Target, a glycolipid-binding domain-containing protein from Pseudomonadota: MQTVASILWRRLDAPGHDACRLERNASAWQLDGAAVFRHESGRIAQLHYRVRCDLHWHTQWGMVRGWLGDSAIELSIARDAHGHWKLNDEAVPDLSHCVDLDLGFTPATNLLQLRRLSLSVGEAADAPAAWVDLDGGGVLSELMQRYERRSESEYAYVAKRFDYEAVLKVTGDGFVSDYPRLWVAET

Starting binder, a 68-residue minibinder: SVASYLIYRLYKAFRFFLKFAKLGTPEAKRNLAYMVRKYEQLKAEGYGGTKAFKKLERVRRKLVRASR

The predicted pose of the binder on its target:
């Protein structure tokens, strides 16, 4: 794998940092990153994550390893050729319409979604994602999302389940650089 | 709104703490203090009257009663 881009974030709603590399080879794209932060429960998290996509940005697998307070975190996520998802080798039903993995604790995985959608300015699309929540040691469920590209560097973003709306700013490589109230890129 | 998301996350954190935390430990006391500080910050920012915040407020009250 060869590094294409990297980014460093500061968390805005709690102490924390996140760093991620975008990597590529002849057959795949990959995110490789790490997050350290104080979770809203007050527990400290140390997490490493990796997400692999094919050349069309369809998720193949993801992993999260580390800890949250006293709990070990060890998540292995897979999406097969038929769009079926597994978490730790157990099937997760009703996610076959989701192509993207969304790691809820980091802004890193939005890049994969935006690269797959490939929106022109003024275009909008739904992006249902298989969303990772750390509660209970890890849960994978649907998160309906919608993006509208407002300019070269800005997307209107809606996650209705969480009643979240914002304008996200992105880098030239497609990393989110401003996730209002949640993360900001540091230079 | 961003506030609704933050309230939702804090609500889940209070629920988790109420179910699973060992309330007498120094770590539990630090985590509780942290969550209460986040609660007060949201309230000071003017979100105290929302439906979502009222759910959070009820769980916080249960937690305080349980964690003497």
């Amino acid at each position: 794998m060869q590094t294409v881009a990297s980014i460093l974030w500061r968390r805005l709603d709690a102490p924390g940092h996140d760093a991620c590399r975008l990597e590529r080879n002849a057959s795949a794209w990959q995110l490789d990153g790490a997050a350290v932060f104080r979770h809203e429960s007050g527990r400290i998290a140390q997490l490493h994550y990796r997400v692999r996509c094919d050349l069309h940005w369809h998720t193949q697998w993801g992993m999260v390893r580390g800890w949250l307070g006293d709990s070990a975190i060890e998540l292995s996520i897979a999406r097969d050729a038929h769009g079926h998802w597994k978490l730790n080798d157990e099937a997760v039903p009703d996610l076959s319409h989701c192509v993207d993995l969304d790691l809820g604790f980091t802004p890193a995985t939005n890049l994969l979604q935006l690269r797959r959608l490939s929106l022109s300015v003024g275009e909008a699309a739904d992006a249902p994602a298989a969303w990772v929540d750390l509660d209970g040691g890890g849960v994978l469920s649907e998160l309906m999302q919608r993006y509208e590209r407002r300019s070269e560097s800005e997307y209107a973003y809606v996650a209705k389940r969480f009643d979240y709306e914002a304008v996200l700013k992105v880098t030239g490589d497609g990393f989110v650089s401003d996730y209002p109230r949640l993360w900001v890129a540091e230079t | 709104s961003v506030a609704s998301y933050l309230i939702y996350r804090l609500y889940k954190a209070f629920r988790f703490f109420l179910k699973f935390a060992k309330l007498g430990t120094p770590e539990a006391k630090r985590n509780l203090a942290y969550m209460v500080r986040k609660y007060e910050q949201l309230k000071a920012e003017g979100y105290g009257g929302t439906k979502a915040f009222k759910k959070l407020e009820r769980v916080r009250r249960k937690l305080v009663r349980a964690s003497r």

All structures and binding outcomes here come from prediction, not measurement.

The site combines strands and loops. The binder's N-terminus and helix 1 lie against target F162, D163, Y164 and L182, and the helix continues past the target's acidic D133, D135 and E40 toward S41 and R43. Helix 2 meets target D13, R181 and the stretch from R38 to G42. Each design below is built from the best so far, the incumbent, and compared with it.

## Design 1: Y8I and R9Y

In silico, Y8I with R9Y should greatly lower affinity for the target. Binder I8 still rests on target F162. Binder Y9 lies against target E40, W131 and F162, but cannot form arginine's salt bridge to E40. The added hydrophobic contact may be poor compensation for that charge pair, though either replacement could be responsible. The starting binder remains the incumbent.

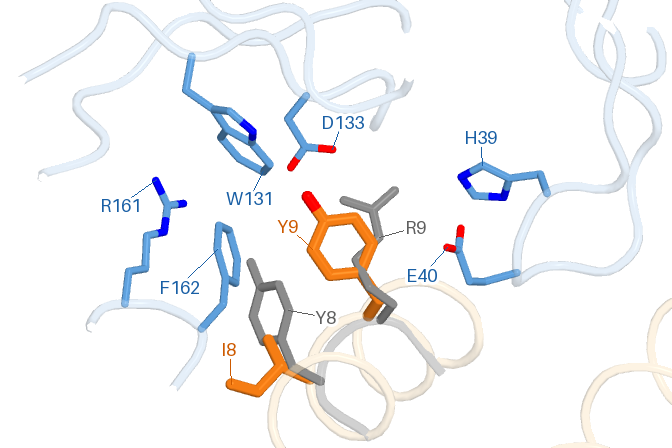
Y8I and R9Y, with old side chains in gray, new ones in orange, and target residues including E40, W131 and F162 in blue. Only one of the repeated predictions is pictured each time, with dashes for its possible hydrogen bonds; the discussion ignores those that don't recur across predictions.

## Design 2: K38R and L63A

The mutant carries K38R and L63A; its predicted binding is enhanced. At binder position 38 in helix 2, arginine keeps lysine's hydrogen bond to the backbone of target D13. Position 63, in helix 3, has no lasting contact with the target before or after. Arginine's broad, multi-donor tip may suit the D13 loop, but the unchanged contacts do not explain the gain. Both replacements are carried forward.

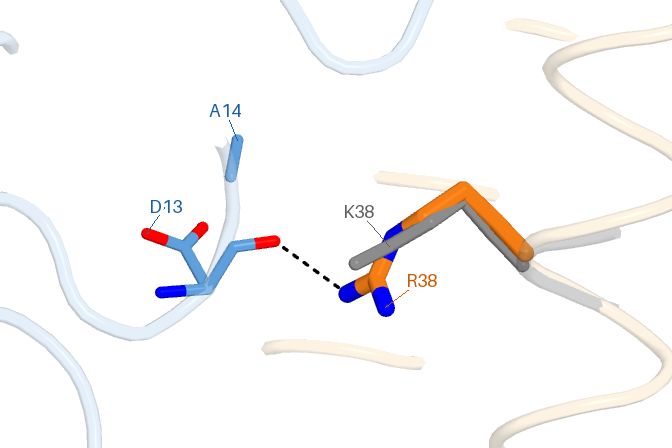
K38R beside target D13 and A14.

## Design 3: R9A and K12R

What is modeled here is R9A with K12R, and the pair appears to impair binding. Binder A9 still touches target E40 but gives up the salt bridge. Farther along helix 1, K12 pairs with both target D133 and D135, whereas R12 pairs only with D133. Poorer charge matching with this acidic surface is a plausible cause, and the incumbent stays.

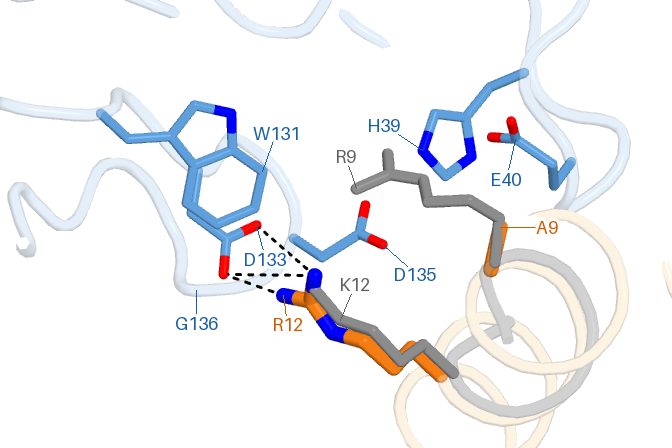
R9A and K12R with target E40, D133 and D135.

## Design 4: F16W and K19R

Relative to the incumbent, F16W with K19R is predicted to bind better. In helix 1, binder F16 leans on target R43, while the larger W16 covers both S41 and R43. Binder K12 also settles against target D135. Neither lysine nor arginine at position 19 holds a contact with the target. A broad indole ring is a good partner for arginine, making tryptophan the likelier contributor, though the pair is not separated. Both enter the incumbent.

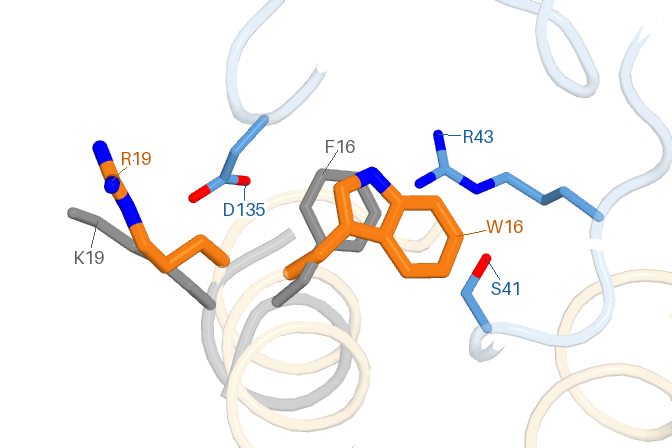
F16W and K19R with target S41, R43 and D135.

## Design 5: Y8R and M35L

In the Y8R and M35L variant, the modeled interaction is greatly weakened. Binder Y8 sits against target F162, whereas R8 only grazes R161, F162 and D163. In helix 2, L35 retains methionine's contact with target S41. Binder N31 gains target R43, but L6 loses target D13 and A13 loses target E40 and S41.

Both designs that remove Y8 fare very poorly, suggesting that an aromatic ring suits this spot, although each includes another replacement. The pair is dropped.

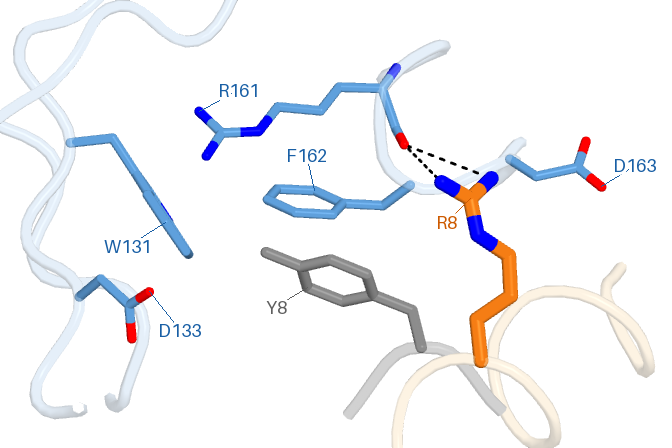
Y8R near target R161, F162 and D163.

## Design 6: R9P

If we introduce R9P, we see looser predicted binding. In the incumbent, binder R9 forms salt bridges with target D13 and E40, despite the nearby positive charge of target R11. Proline keeps only a packing contact with E40. The N-terminal contacts also shift: binder S1 and S4 lose their hydrogen bonds to target D163, while Y5 gains bonds to target F162 and R181. Lost charge pairing and proline's tendency to distort a helix may both contribute. R9 stays.

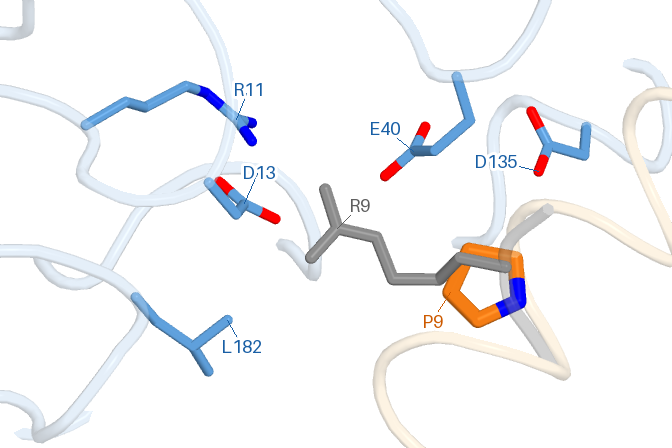
R9P with target R11, D13 and E40.

## Design 7: K12V and W16M

By computation, K12V with W16M should lower affinity. Binder V12 still touches target D135 but has no charge to pair with D133. Binder M16 also lies against D135, leaving the target S41 and R43 surface that tryptophan covers. Two nonpolar side chains beside an aspartate seem a poor trade for a salt bridge and a well-seated ring. Neither is kept.

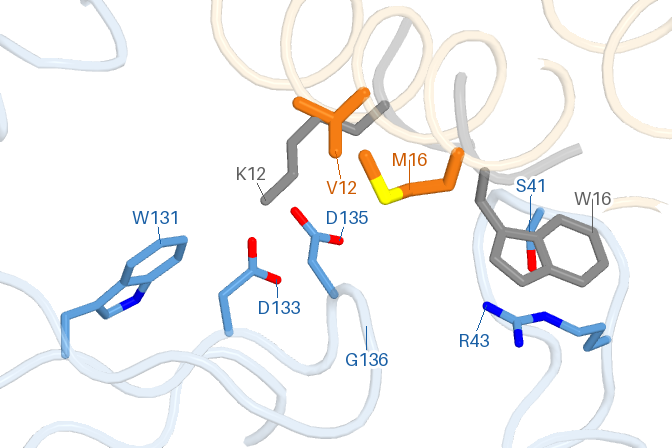
K12V and W16M with target S41, R43, D133 and D135.

## Design 8: S67A

The mutant is S67A; computed binding is essentially preserved. This position lies near the end of helix 3, where neither serine nor alanine engages the target steadily. Removing the hydroxyl presumably costs the interface nothing and offers it nothing. The incumbent keeps S67.

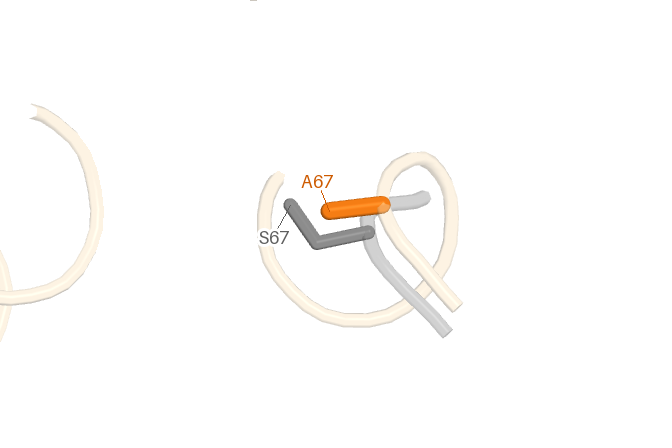
S67A, with no target residue near enough to be drawn.

## Design 9: N31T and M35Q

Here we model N31T with M35Q, which appears to leave binding about the same. Both sit in helix 2. Binder T31 keeps asparagine's contacts with target S41 and G42 and adds R43, while Q35 stays on target S41 and adds a hydrogen bond to its backbone.

Elsewhere, binder W16, F20 and E27 gain contacts, but L6, K12 and Y34 lose some. The changes may cancel, so a new hydrogen bond alone is not evidence of progress. The incumbent stands.

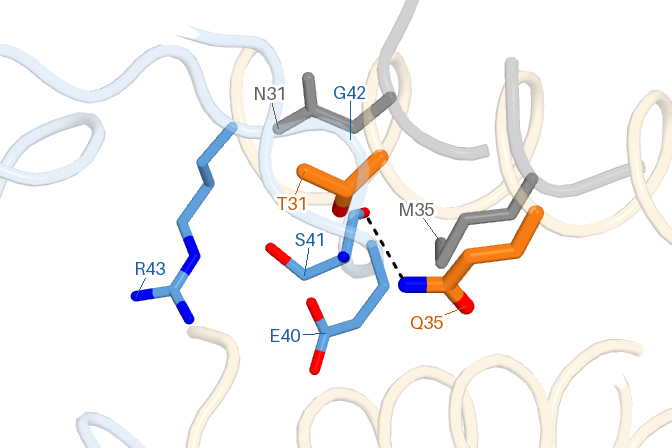
N31T and M35Q along target S41, G42 and R43.

## Design 10: S1F and E45D

Compared with the incumbent, S1F with E45D is expected to bind about equally well. Binder F1 merely brushes the target from F162 to E165, without serine's backbone hydrogen bond to D163. In helix 2, the shorter D45 loses glutamate's salt bridge to target R181. Meanwhile binder S4 moves onto target F162, and Y8 bonds to target D133 in place of K12. These adjustments may offset the losses. Neither replacement is adopted.

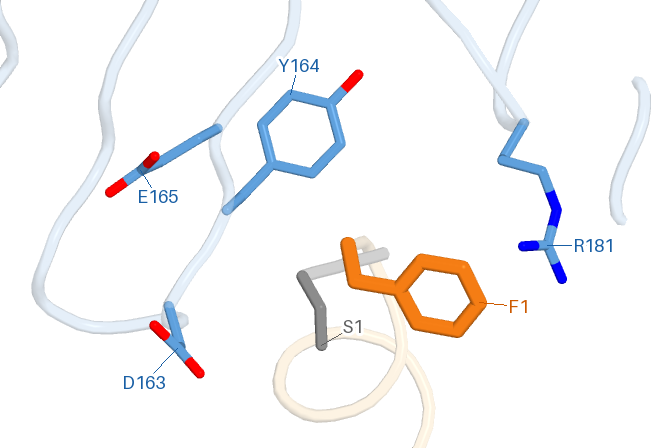
S1F near target D163, Y164 and E165.

## Design 11: K12R

In the K12R variant, the predicted interaction is preserved. Like lysine, arginine forms a salt bridge with target D133 and rests against D135, so either long, positive side chain seems to serve. This points to R9A as the likelier liability in design 3, although the incumbent has changed since then. K12 stays.

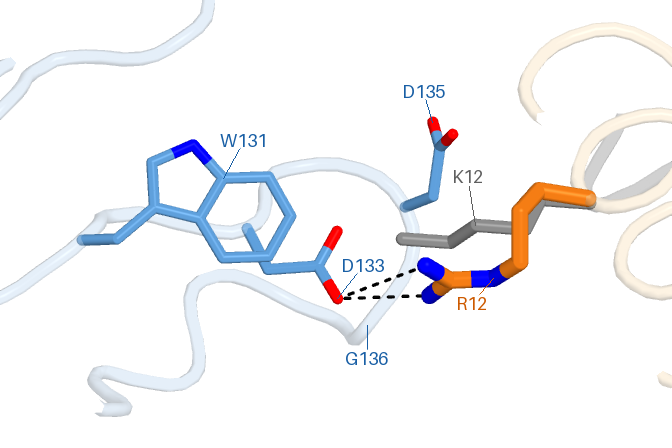
K12R beside target D133 and D135.

## Design 12: A52K

If we introduce A52K, the model shows tighter binding. Binder A52, in helix 3, has no stable target contact, and K52 only skims target R161. That brush between like charges does not explain the gain.

The clearer changes are elsewhere. Binder S1 adds a backbone hydrogen bond to target F162, S4 shifts from target D163 to F162, and Y8 hydrogen-bonds to target D133 as K12 loses its salt bridge there. The effect may be indirect, through how helix 1 is seated. A52K joins the incumbent.

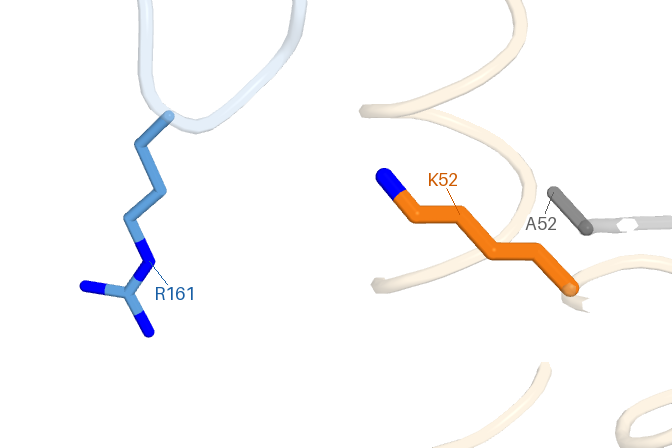
A52K near target R161.

## Design 13: N31H and K52T

In silico, N31H with K52T should reduce affinity. Binder N31 has only glancing contact with target S41 through R43, whereas H31 bonds to the S41 backbone and lies against R43. However, T52 no longer reaches target R161, binder S1 and S4 lose their contacts with target F162, and Y8 stops packing against target D133. Partly undoing the arrangement seen with K52 may outweigh histidine's local gains, though histidine itself could also be a cost. Both are discarded.

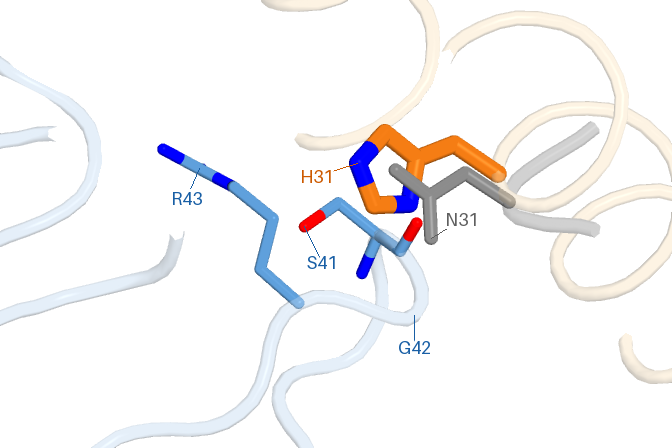
N31H with target S41, G42 and R43.

## Design 14: W16Q

The mutant is W16Q; predicted binding is sharply diminished. Glutamine touches target D135 and abandons tryptophan's place on S41 and R43. Binder S1, S4 and Y8 also lose the contacts gained in design 12, while S4 returns to target D163 and K12 to target D133. This single replacement shows that position 16 matters, probably because a flexible polar chain cannot supply the broad face of an aromatic ring. W16 is retained.

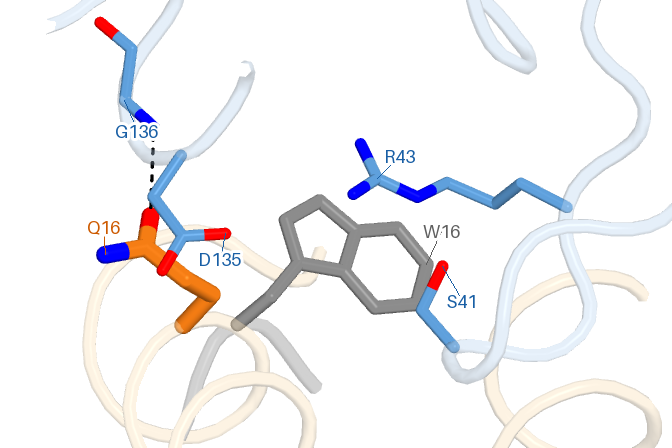
W16Q with target S41, R43 and D135.

## Design 15: S1I and L10K

The case modeled is S1I with L10K, and it appears to impair binding severely. The binder adopts a different pose. In place of serine's backbone bonds to target F162 and D163, I1 nestles against target F162, Y164 and L182 and makes a backbone hydrogen bond with W131. In helix 1, L10 rests on target E40, but K10 finds no steady partner. A nearby acid evidently does not guarantee lysine a salt bridge. Either replacement might drive the move, and neither is kept.

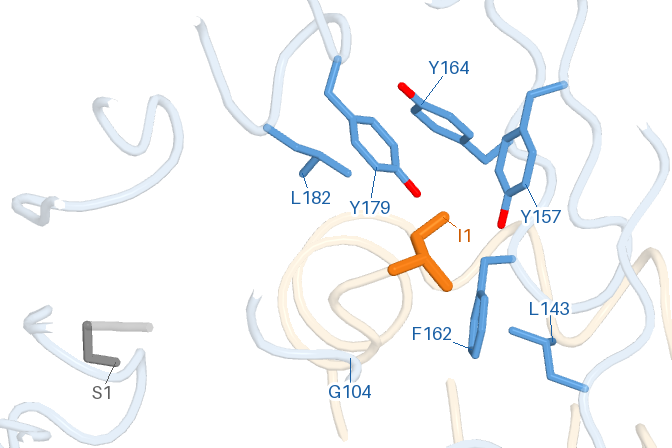
S1I, with the old binder laid onto the new pose, among target F162, Y164 and L182.

## Design 16: S1M and W16Y

Relative to the incumbent, S1M with W16Y is predicted to bind worse. Binder M1 touches target D163 but lacks serine's backbone bonds. Binder Y16 stays against target R43 and hydrogen-bonds to it, yet no longer covers S41. Binder S4 also loses target F162, and Y8 loses target D133. Tyrosine may be only a partial substitute for the larger indole, but its effect cannot be separated from that of M1. The incumbent is unchanged.

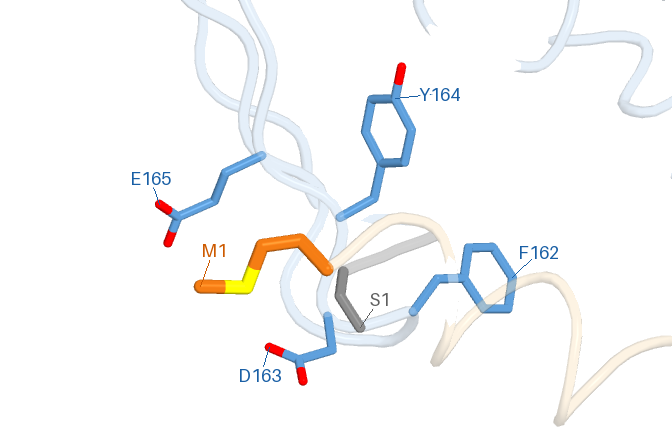
S1M beside target F162, D163 and Y164.

## Design 17: A13G and Y47M

In the A13G and Y47M variant, the computed interaction is weakened. Binder A13, in helix 1, fits against target E40 and S41, which glycine scarcely reaches. At loop position 47, tyrosine and methionine alike only graze target R181. Glycine removes a packing methyl group and tends to destabilize helices, making it the more plausible cause, though it is not tested alone. Neither is carried forward.

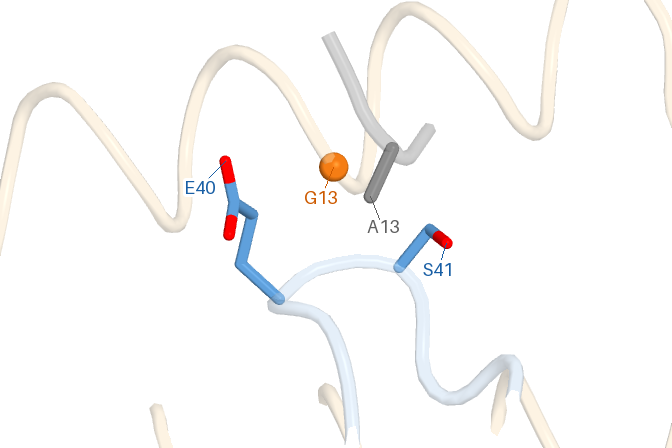
A13G facing target E40 and S41.

## The resulting binder

The best design overall is design 12, which carries F16W, K19R, K38R, A52K and L63A. It is predicted to bind far better than the starting binder, and its interface is modeled with confidence.

Final sequence: SVASYLIYRLYKAFRWFLRFAKLGTPEAKRNLAYMVRRYEQLKAEGYGGTKKFKKLERVRRKAVRASR

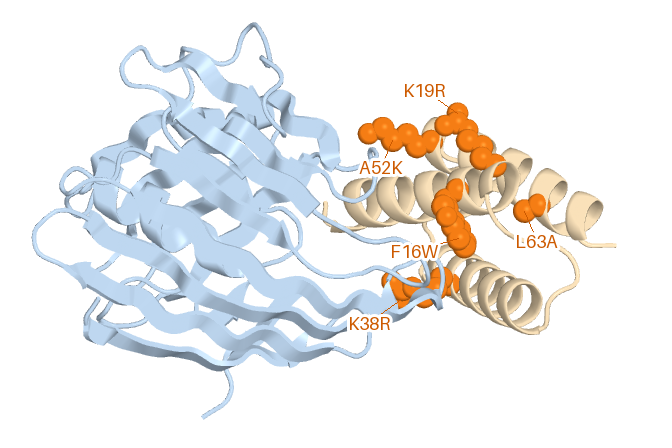
The final complex, with the target in pale blue, the binder in pale orange and the side chains that differ from the start as orange spheres.

## What this target wants

The predictions favor an interface carried mainly by helix 1. The clearest preference is a large aromatic at binder position 16, with tryptophan spanning target S41 and R43. They also favor arginine at 9, pairing with target D13 and E40, and either lysine or arginine at 12, near target D133 and D135. Evidence from paired replacements supports tyrosine at 8 against target F162 and D133, leucine at 10 and alanine at 13 against target E40.

On helix 2, binder R38 bonds to the backbone of target D13 and, in the final model, pairs with target E40. Lysine is favored at binder position 52, although its direct contact does not show why. Binder S1 bonds to the target backbone at F162 and D163, yet S1F with E45D is tolerated, as are N31T with M35Q, and S67A.

The predictions argue against removing the positive charge at 9, losing the rings at 8 or 16, placing lysine at 10, or putting proline or glycine into the contact face of helix 1.